# Nanobody design against an Aeromonas LuxR family regulator

The target is a LuxR family transcriptional regulator from Aeromonas, possibly just one domain of it. The binder is a nanobody (VHH), numbered sequentially along its chain rather than by an antibody scheme.

Target sequence: MRTIEFYLNNPIIEHDPGVLLVKDLHHRFIASNARFEDYSGIPPRELVGLTEHDMPWKDMADIYISYENDIISGLTYNIIAPLHGIKKVTMATQTKIIFDSHGIPAGTVSTSVPCDLNILDFTQITSGAPHGYSDLTKKESLILFLILKGKTRKDISEIADISNSSYDFHVRHIKQKIGAKTTAEIIPKAQQLGIDANVSIVIKLSG

Starting nanobody: QVQLQESGGGLVQAGGSLRLSCAASGNTSSLILLGWYRQAPGKEREFVAAINLGGQTFYADSVKGRFTISRDNAKNTVYLQMNSLKPEDTAVYYCASLVDGYWGQGTQVTVSS

A model of the two together, with the target as the first chain:
Amino acid sequence: MRTIEFYLNNPIIEHDPGVLLVKDLHHRFIASNARFEDYSGIPPRELVGLTEHDMPWKDMADIYISYENDIISGLTYNIIAPLHGIKKVTMATQTKIIFDSHGIPAGTVSTSVPCDLNILDFTQITSGAPHGYSDLTKKESLILFLILKGKTRKDISEIADISNSSYDFHVRHIKQKIGAKTTAEIIPKAQQLGIDANVSIVIKLSG
Amino acid sequence: QVQLQESGGGLVQAGGSLRLSCAASGNTSSLILLGWYRQAPGKEREFVAAINLGGQTFYADSVKGRFTISRDNAKNTVYLQMNSLKPEDTAVYYCASLVDGYWGQGTQVTVSS
């Protein structure tokens, strides 16, 4: 693995099929590839020193910074999150600690690829919480996410690899936790709570 | 934003031990990666050890096997157990928040031969 010193001296990354980003411990961009420019509109040299708060998706900046802090803190997980820049895309992102030449934590390196939610392998999802609502279990979060994406009971049971009775059990608990009286109320109630499948959902994948 | 309070420094004979403590407070991001730097007279400040919230530890080569960093997350306190101390370990030891780049006031450690 390259150390942070390489990227400090080489802010333009030439080789990666996806988005590649390097940031310091203060969440400032150090290096990026042209793929990131496709979404941010900011060339790699001009990106240096900026933060997520300077991006077109700045209203989600605290979410990405929190994810990076989780990685620095020793957690290991991937995310699927919307990226609403010049293009609107859903990205699957992996982030790791990057070290200096002395082995000291110095920042993060992230790789991201576009993610088609219709072909996502949901067996890898260990938690998915709508943004700003943390009372749900991992299974409940996955099921709520799929409900918000318009999937049916049959589809969700197949995707989550659960029985119809297990689905009904989880839906009952979702209703209790978000205050919905009926299954039909789940979507409008989630919207009232600020839960929106297209904007506020960050899905955590075990990593 | 971060407050760092070191304690436990002092004078000790070579081969002895000393335990430093650092009480830390601040926002969550300030506390995720804490550690120790040291500065001897006439030398540059150097990294000693760090520990993140998850308990992963990082050490300078010069202290591996002799120093142990630990933390108590309930008290937000970081400890540096220094064993087999040498005169070259004599320095001011600073508790640090590596994410914020801030140091405390420092505590003197003096190792006599």

The site combines target helix residues N69, I72 and S73, strand residues H27 and F99, and loop residues L25, H26, G74, G103, I104 and P105. The nanobody meets it with all three CDRs, while its framework residue F47 rests on target I104.

All structures and binding outcomes here are computed, not measured. Each round alters the template, meaning the best design so far, and is compared with it.

## Round 1: G to F at position 101

The variant with G to F at position 101 is predicted to lose much of its affinity. In the template, this CDR3 glycine only grazes target H26. With phenylalanine there is no reliable model of the complex, so the ring may be too bulky here, or the loop may need glycine's flexibility.

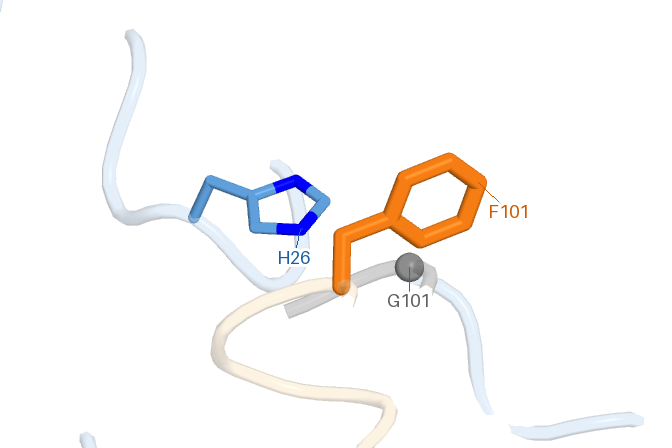
G to F at position 101 beside target H26, with the old side chain gray, the new one orange and target residues blue. These views use one predicted model apiece and draw its polar contacts as dashes; the description keeps to bonds found in a majority of the models.

## Round 2: G to L at position 101

G to L at position 101 is predicted to weaken binding. Leucine packs against target H26, which glycine hardly reaches, so the contacts do not explain the loss. As with phenylalanine, a large side chain may disturb the loop.

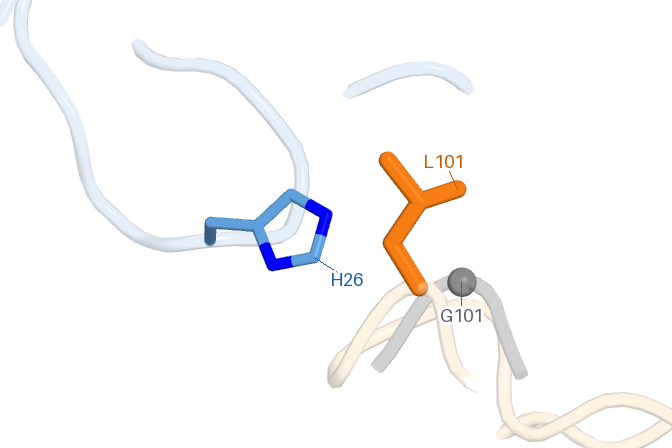
G to L at position 101, with target H26.

## Round 3: F to N at position 58

For predicted binding, F to N at position 58 is very harmful. The CDR2 phenylalanine lies against target F99 and P105, and the asparagine variant cannot be placed with confidence. A small polar amide is probably a poor partner for these nonpolar rings.

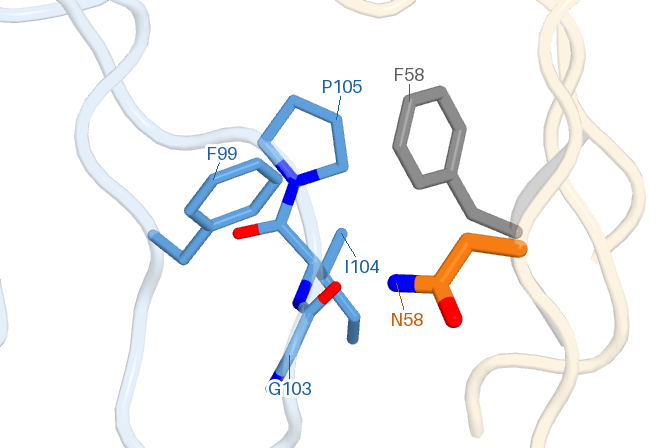
F to N at position 58, overlaid on the template's pose, with target F99, G103, I104 and P105.

## Round 4: S to K at position 29

Between the template and the variant with S to K at position 29, neither is clearly the better predicted binder. The CDR1 serine brushes target N69, and lysine brushes both N69 and H27. Such light contact suggests a peripheral position, and the serine stays.

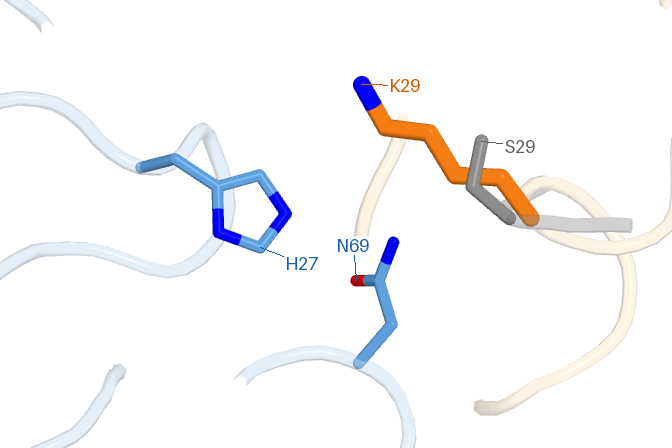
S to K at position 29, with target H27 and N69.

## Round 5: N to S at position 52

N to S at position 52 is classed as strongly affinity-reducing in the predictions. The CDR2 asparagine hydrogen-bonds to the backbone of target I72 and S73 and packs against S73. Serine yields no dependable pose, perhaps because it is too short to make the same bonds.

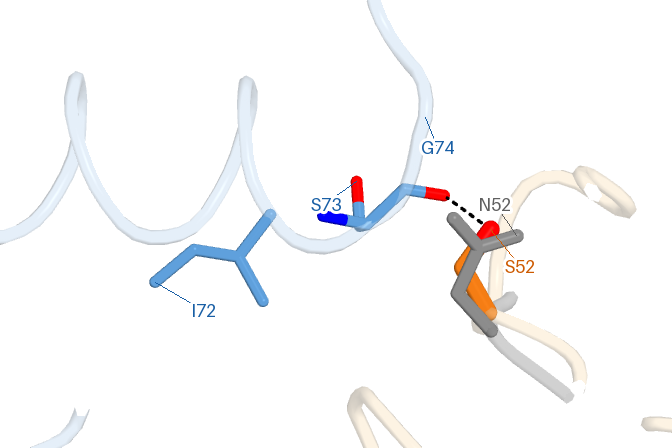
N to S at position 52, with target I72, S73 and G74.

## Round 6: F to W at position 58

The variant with F to W at position 58 gains predicted affinity and becomes the template. Tryptophan keeps the same target partners, F99 and P105. Its broader ring probably covers this nonpolar patch more fully, which also fits the result with asparagine.

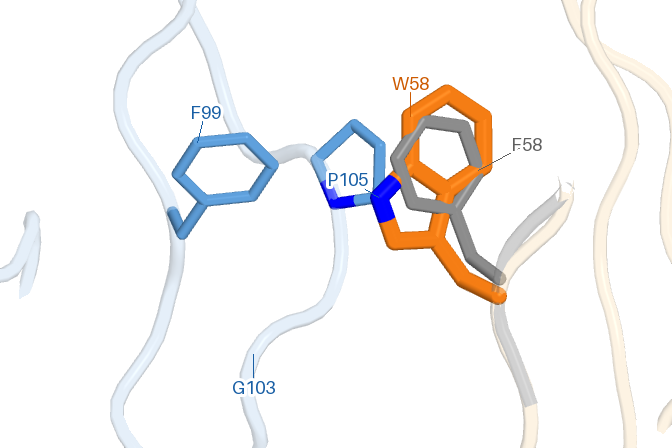
F to W at position 58, with target F99, G103 and P105.

## Round 7: I to Y at position 32 and G to S at position 101

Together, I to Y at position 32 and G to S at position 101 are predicted to weaken binding greatly. The CDR1 isoleucine packs against target N69, I72 and S73, whereas tyrosine loses I72. Serine, like glycine, only skims target H26.

Elsewhere, binder L53 gains a backbone-to-backbone hydrogen bond with target S73, and binder W58 reaches target I97. These additions do not rescue the pair, and the loss cannot be assigned to either change alone.

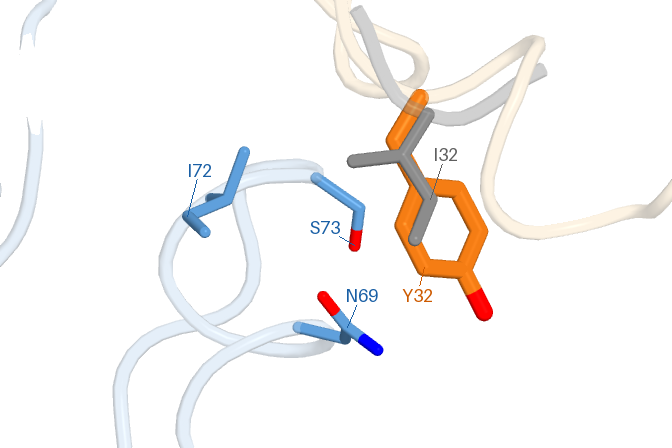
I to Y at position 32, with target N69, I72 and S73.

## Round 8: I to L at position 32

I to L at position 32 is highly detrimental to modelled binding. Leucine keeps target N69 but loses I72 and S73. Since it is isoleucine's isomer, shape seems to matter more here than hydrophobicity alone.

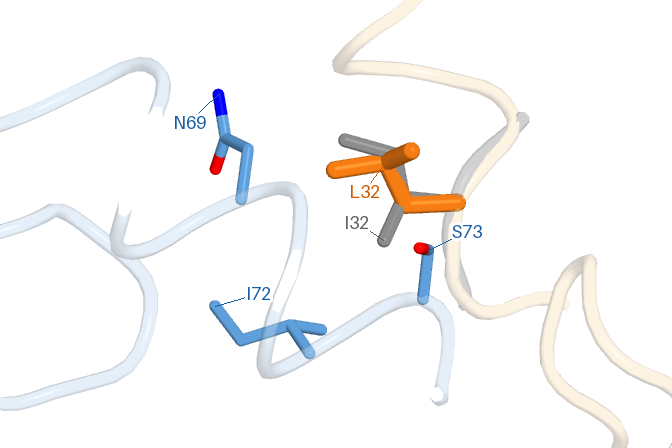
I to L at position 32, with target N69, I72 and S73.

## Round 9: L to D at position 98

Of the template and the variant with L to D at position 98, the template is by far the better predicted binder. The CDR3 leucine packs against target L25, while aspartate makes only glancing contact with L25 and H26. A short, charged side chain likely suits this nonpolar neighbor poorly.

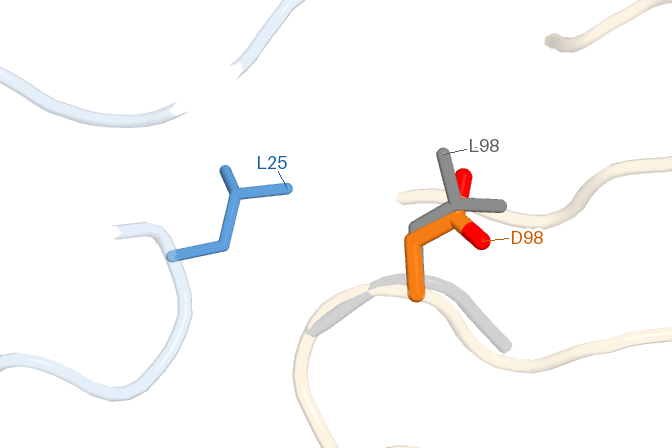
L to D at position 98, with target L25.

## Round 10: I to V at position 32 and L to T at position 33

The predictions mark I to V at position 32 with L to T at position 33 as sharply affinity-reducing. In the template, I32 covers target N69, I72 and S73, and L33 sits against target L25, I72 and P105. The variant has no trustworthy pose. Shrinking both side chains may leave the interface underfilled, though their effects cannot be separated.

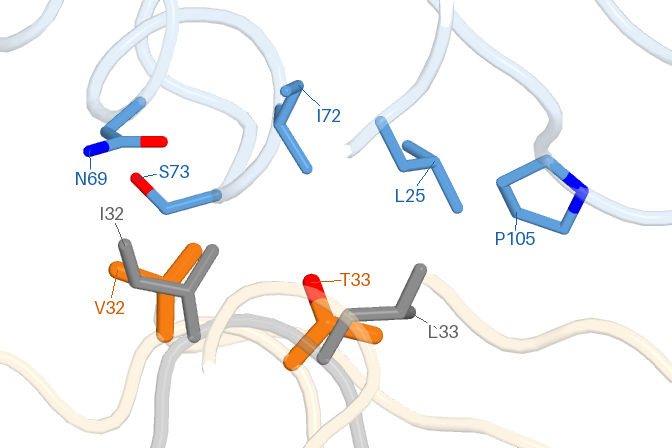
I to V at position 32 and L to T at position 33, with target L25, N69, I72, S73 and P105.

## Round 11: L to Q at position 98

The variant with L to Q at position 98 loses predicted affinity. Leucine's packing on target L25 gives way to faint contacts with L25, H26 and P105. Glutamine is longer than aspartate and uncharged, which may explain the smaller loss, but it is still polar.

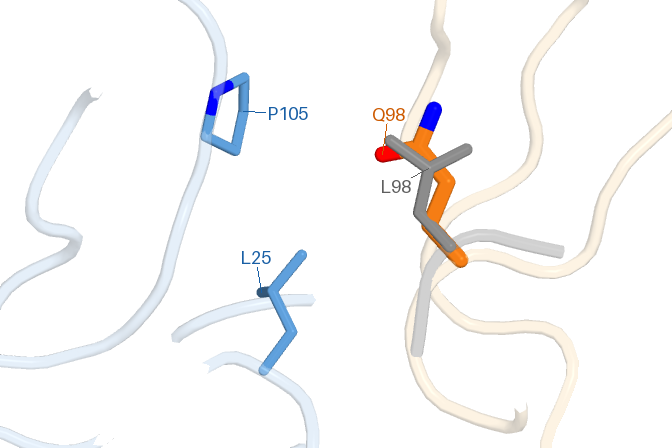
L to Q at position 98, with target L25 and P105.

## Round 12: V to H at position 99

V to H at position 99 is predicted to leave binding about the same. The template's CDR3 valine packs against target I72, and its backbone hydrogen-bonds to target H26. Histidine keeps that bond and loses the packing, while adding hydrogen bonds to target H27, N69 and the L25 backbone. The cost of shedding water may offset these new bonds, and valine stays.

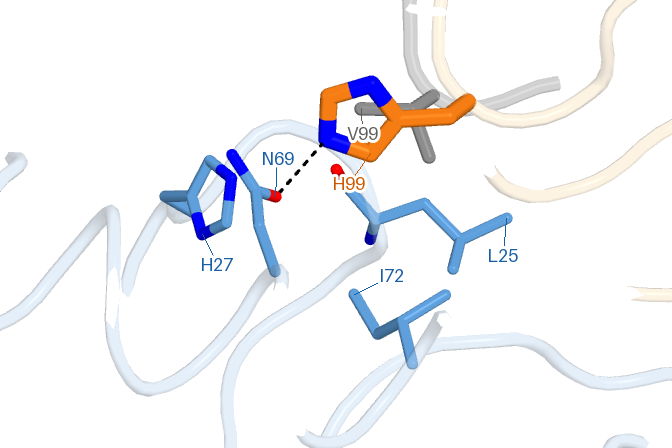
V to H at position 99, with target L25, H27, N69 and I72.

## Round 13: L to F at position 33

For computed binding, L to F at position 33 is severely damaging. Leucine fits among target L25, I72 and P105, but phenylalanine leaves the complex without a credible pose. The space is probably too tight for a rigid ring.

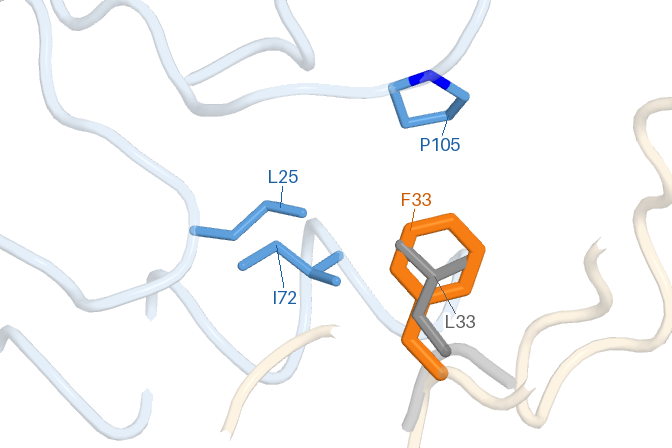
L to F at position 33, with target L25, I72 and P105.

## Round 14: L to M at position 98

Of the template and the variant with L to M at position 98, the variant is the better predicted binder, and it is carried forward. Both residues pack against target L25, so the contacts alone do not explain the gain. Methionine is nonpolar, unlike aspartate and glutamine, and its flexible chain may settle in better than leucine.

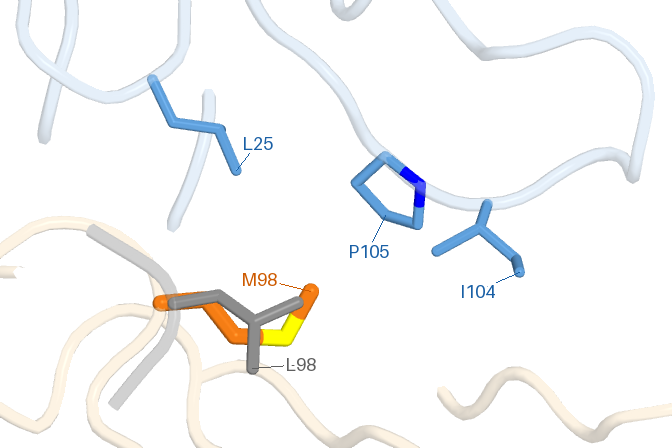
L to M at position 98, with target L25, I104 and P105.

## Round 15: L to R at position 53

L to R at position 53 is rated affinity-neutral in the predictions. Both side chains pack against target S73 from CDR2. Arginine's hydrocarbon stem may stand in for leucine while its charge stays in water. The template keeps leucine.

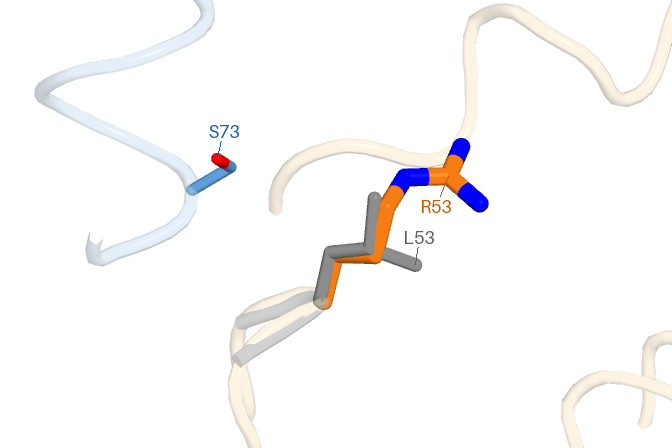
L to R at position 53, with target S73.

## Round 16: V to M at position 99

The variant with V to M at position 99 roughly keeps its predicted affinity. Methionine retains the backbone bond to target H26 and the packing on I72, and it also reaches target L25. Binder M98 loses its own packing on L25, however, so one contact may simply replace the other. Valine remains.

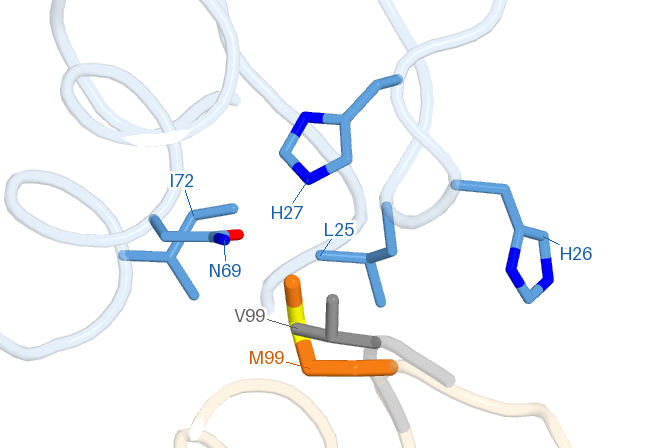
V to M at position 99, with target L25, H26, H27, N69 and I72.

## Round 17: I to P at position 32 and D to E at position 100

Combined, I to P at position 32 and D to E at position 100 are predicted to strengthen binding, and both enter the template. Proline preserves the packing on target N69, I72 and S73, while glutamate, like aspartate, only grazes target H26. Proline might stiffen CDR1 in a useful shape, but the contacts do not explain the gain, and neither change is tested alone.

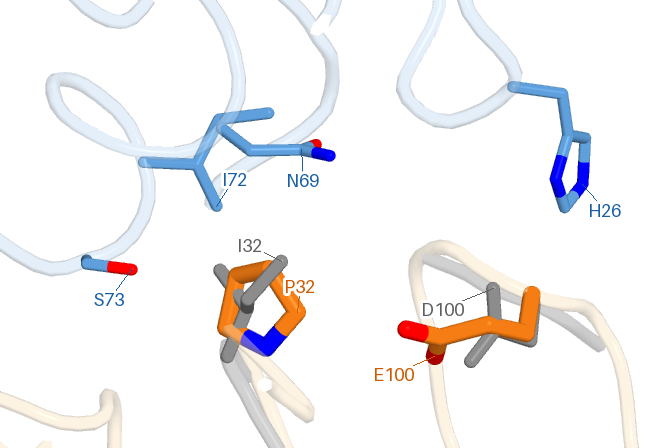
I to P at position 32 and D to E at position 100, with target H26, N69, I72 and S73.

## The best design

The best design carries P32, W58, M98 and E100. It is predicted to bind far better than the starting nanobody, with a confidently modelled interface.

Final nanobody: QVQLQESGGGLVQAGGSLRLSCAASGNTSSLPLLGWYRQAPGKEREFVAAINLGGQTWYADSVKGRFTISRDNAKNTVYLQMNSLKPEDTAVYYCASMVEGYWGQGTQVTVSS

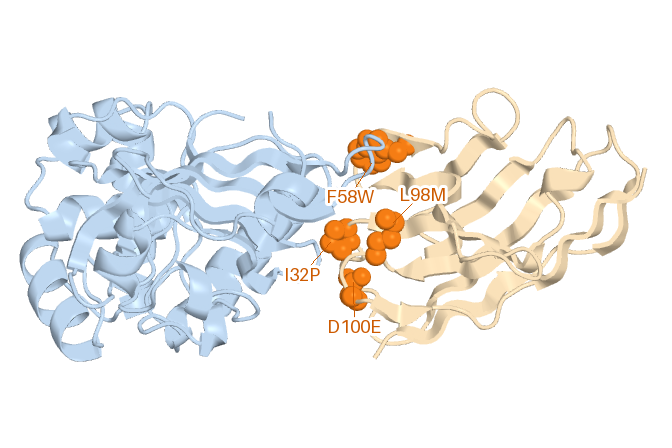
The whole final complex, with the target pale blue, the binder pale orange and side chains that differ from the start as orange spheres.

## What this target wants from a binder

The predictions favor well-fitted nonpolar side chains: a large aromatic at binder position 58 over target F99 and P105, leucine at 33 among target L25, I72 and P105, and methionine at 98 against target L25. Position 32 does best when it covers target N69, I72 and S73 together, as isoleucine does and as proline does in the design with E100.

The favored models also keep binder N52 bonded to the backbone of target I72 and S73, the backbone of binder G54 bonded to target S73, and binder F47 on target I104. Position 99 tolerates valine, histidine or methionine, each retaining the backbone bond to target H26. Positions 29 and 53 each accept a basic residue without predicted benefit.

The predictions argue against polar residues at 58 or 98, serine at 52, leucine at 32, phenylalanine at 33 and bulky replacements for glycine at 101. Added contacts alone do not reliably improve predicted binding.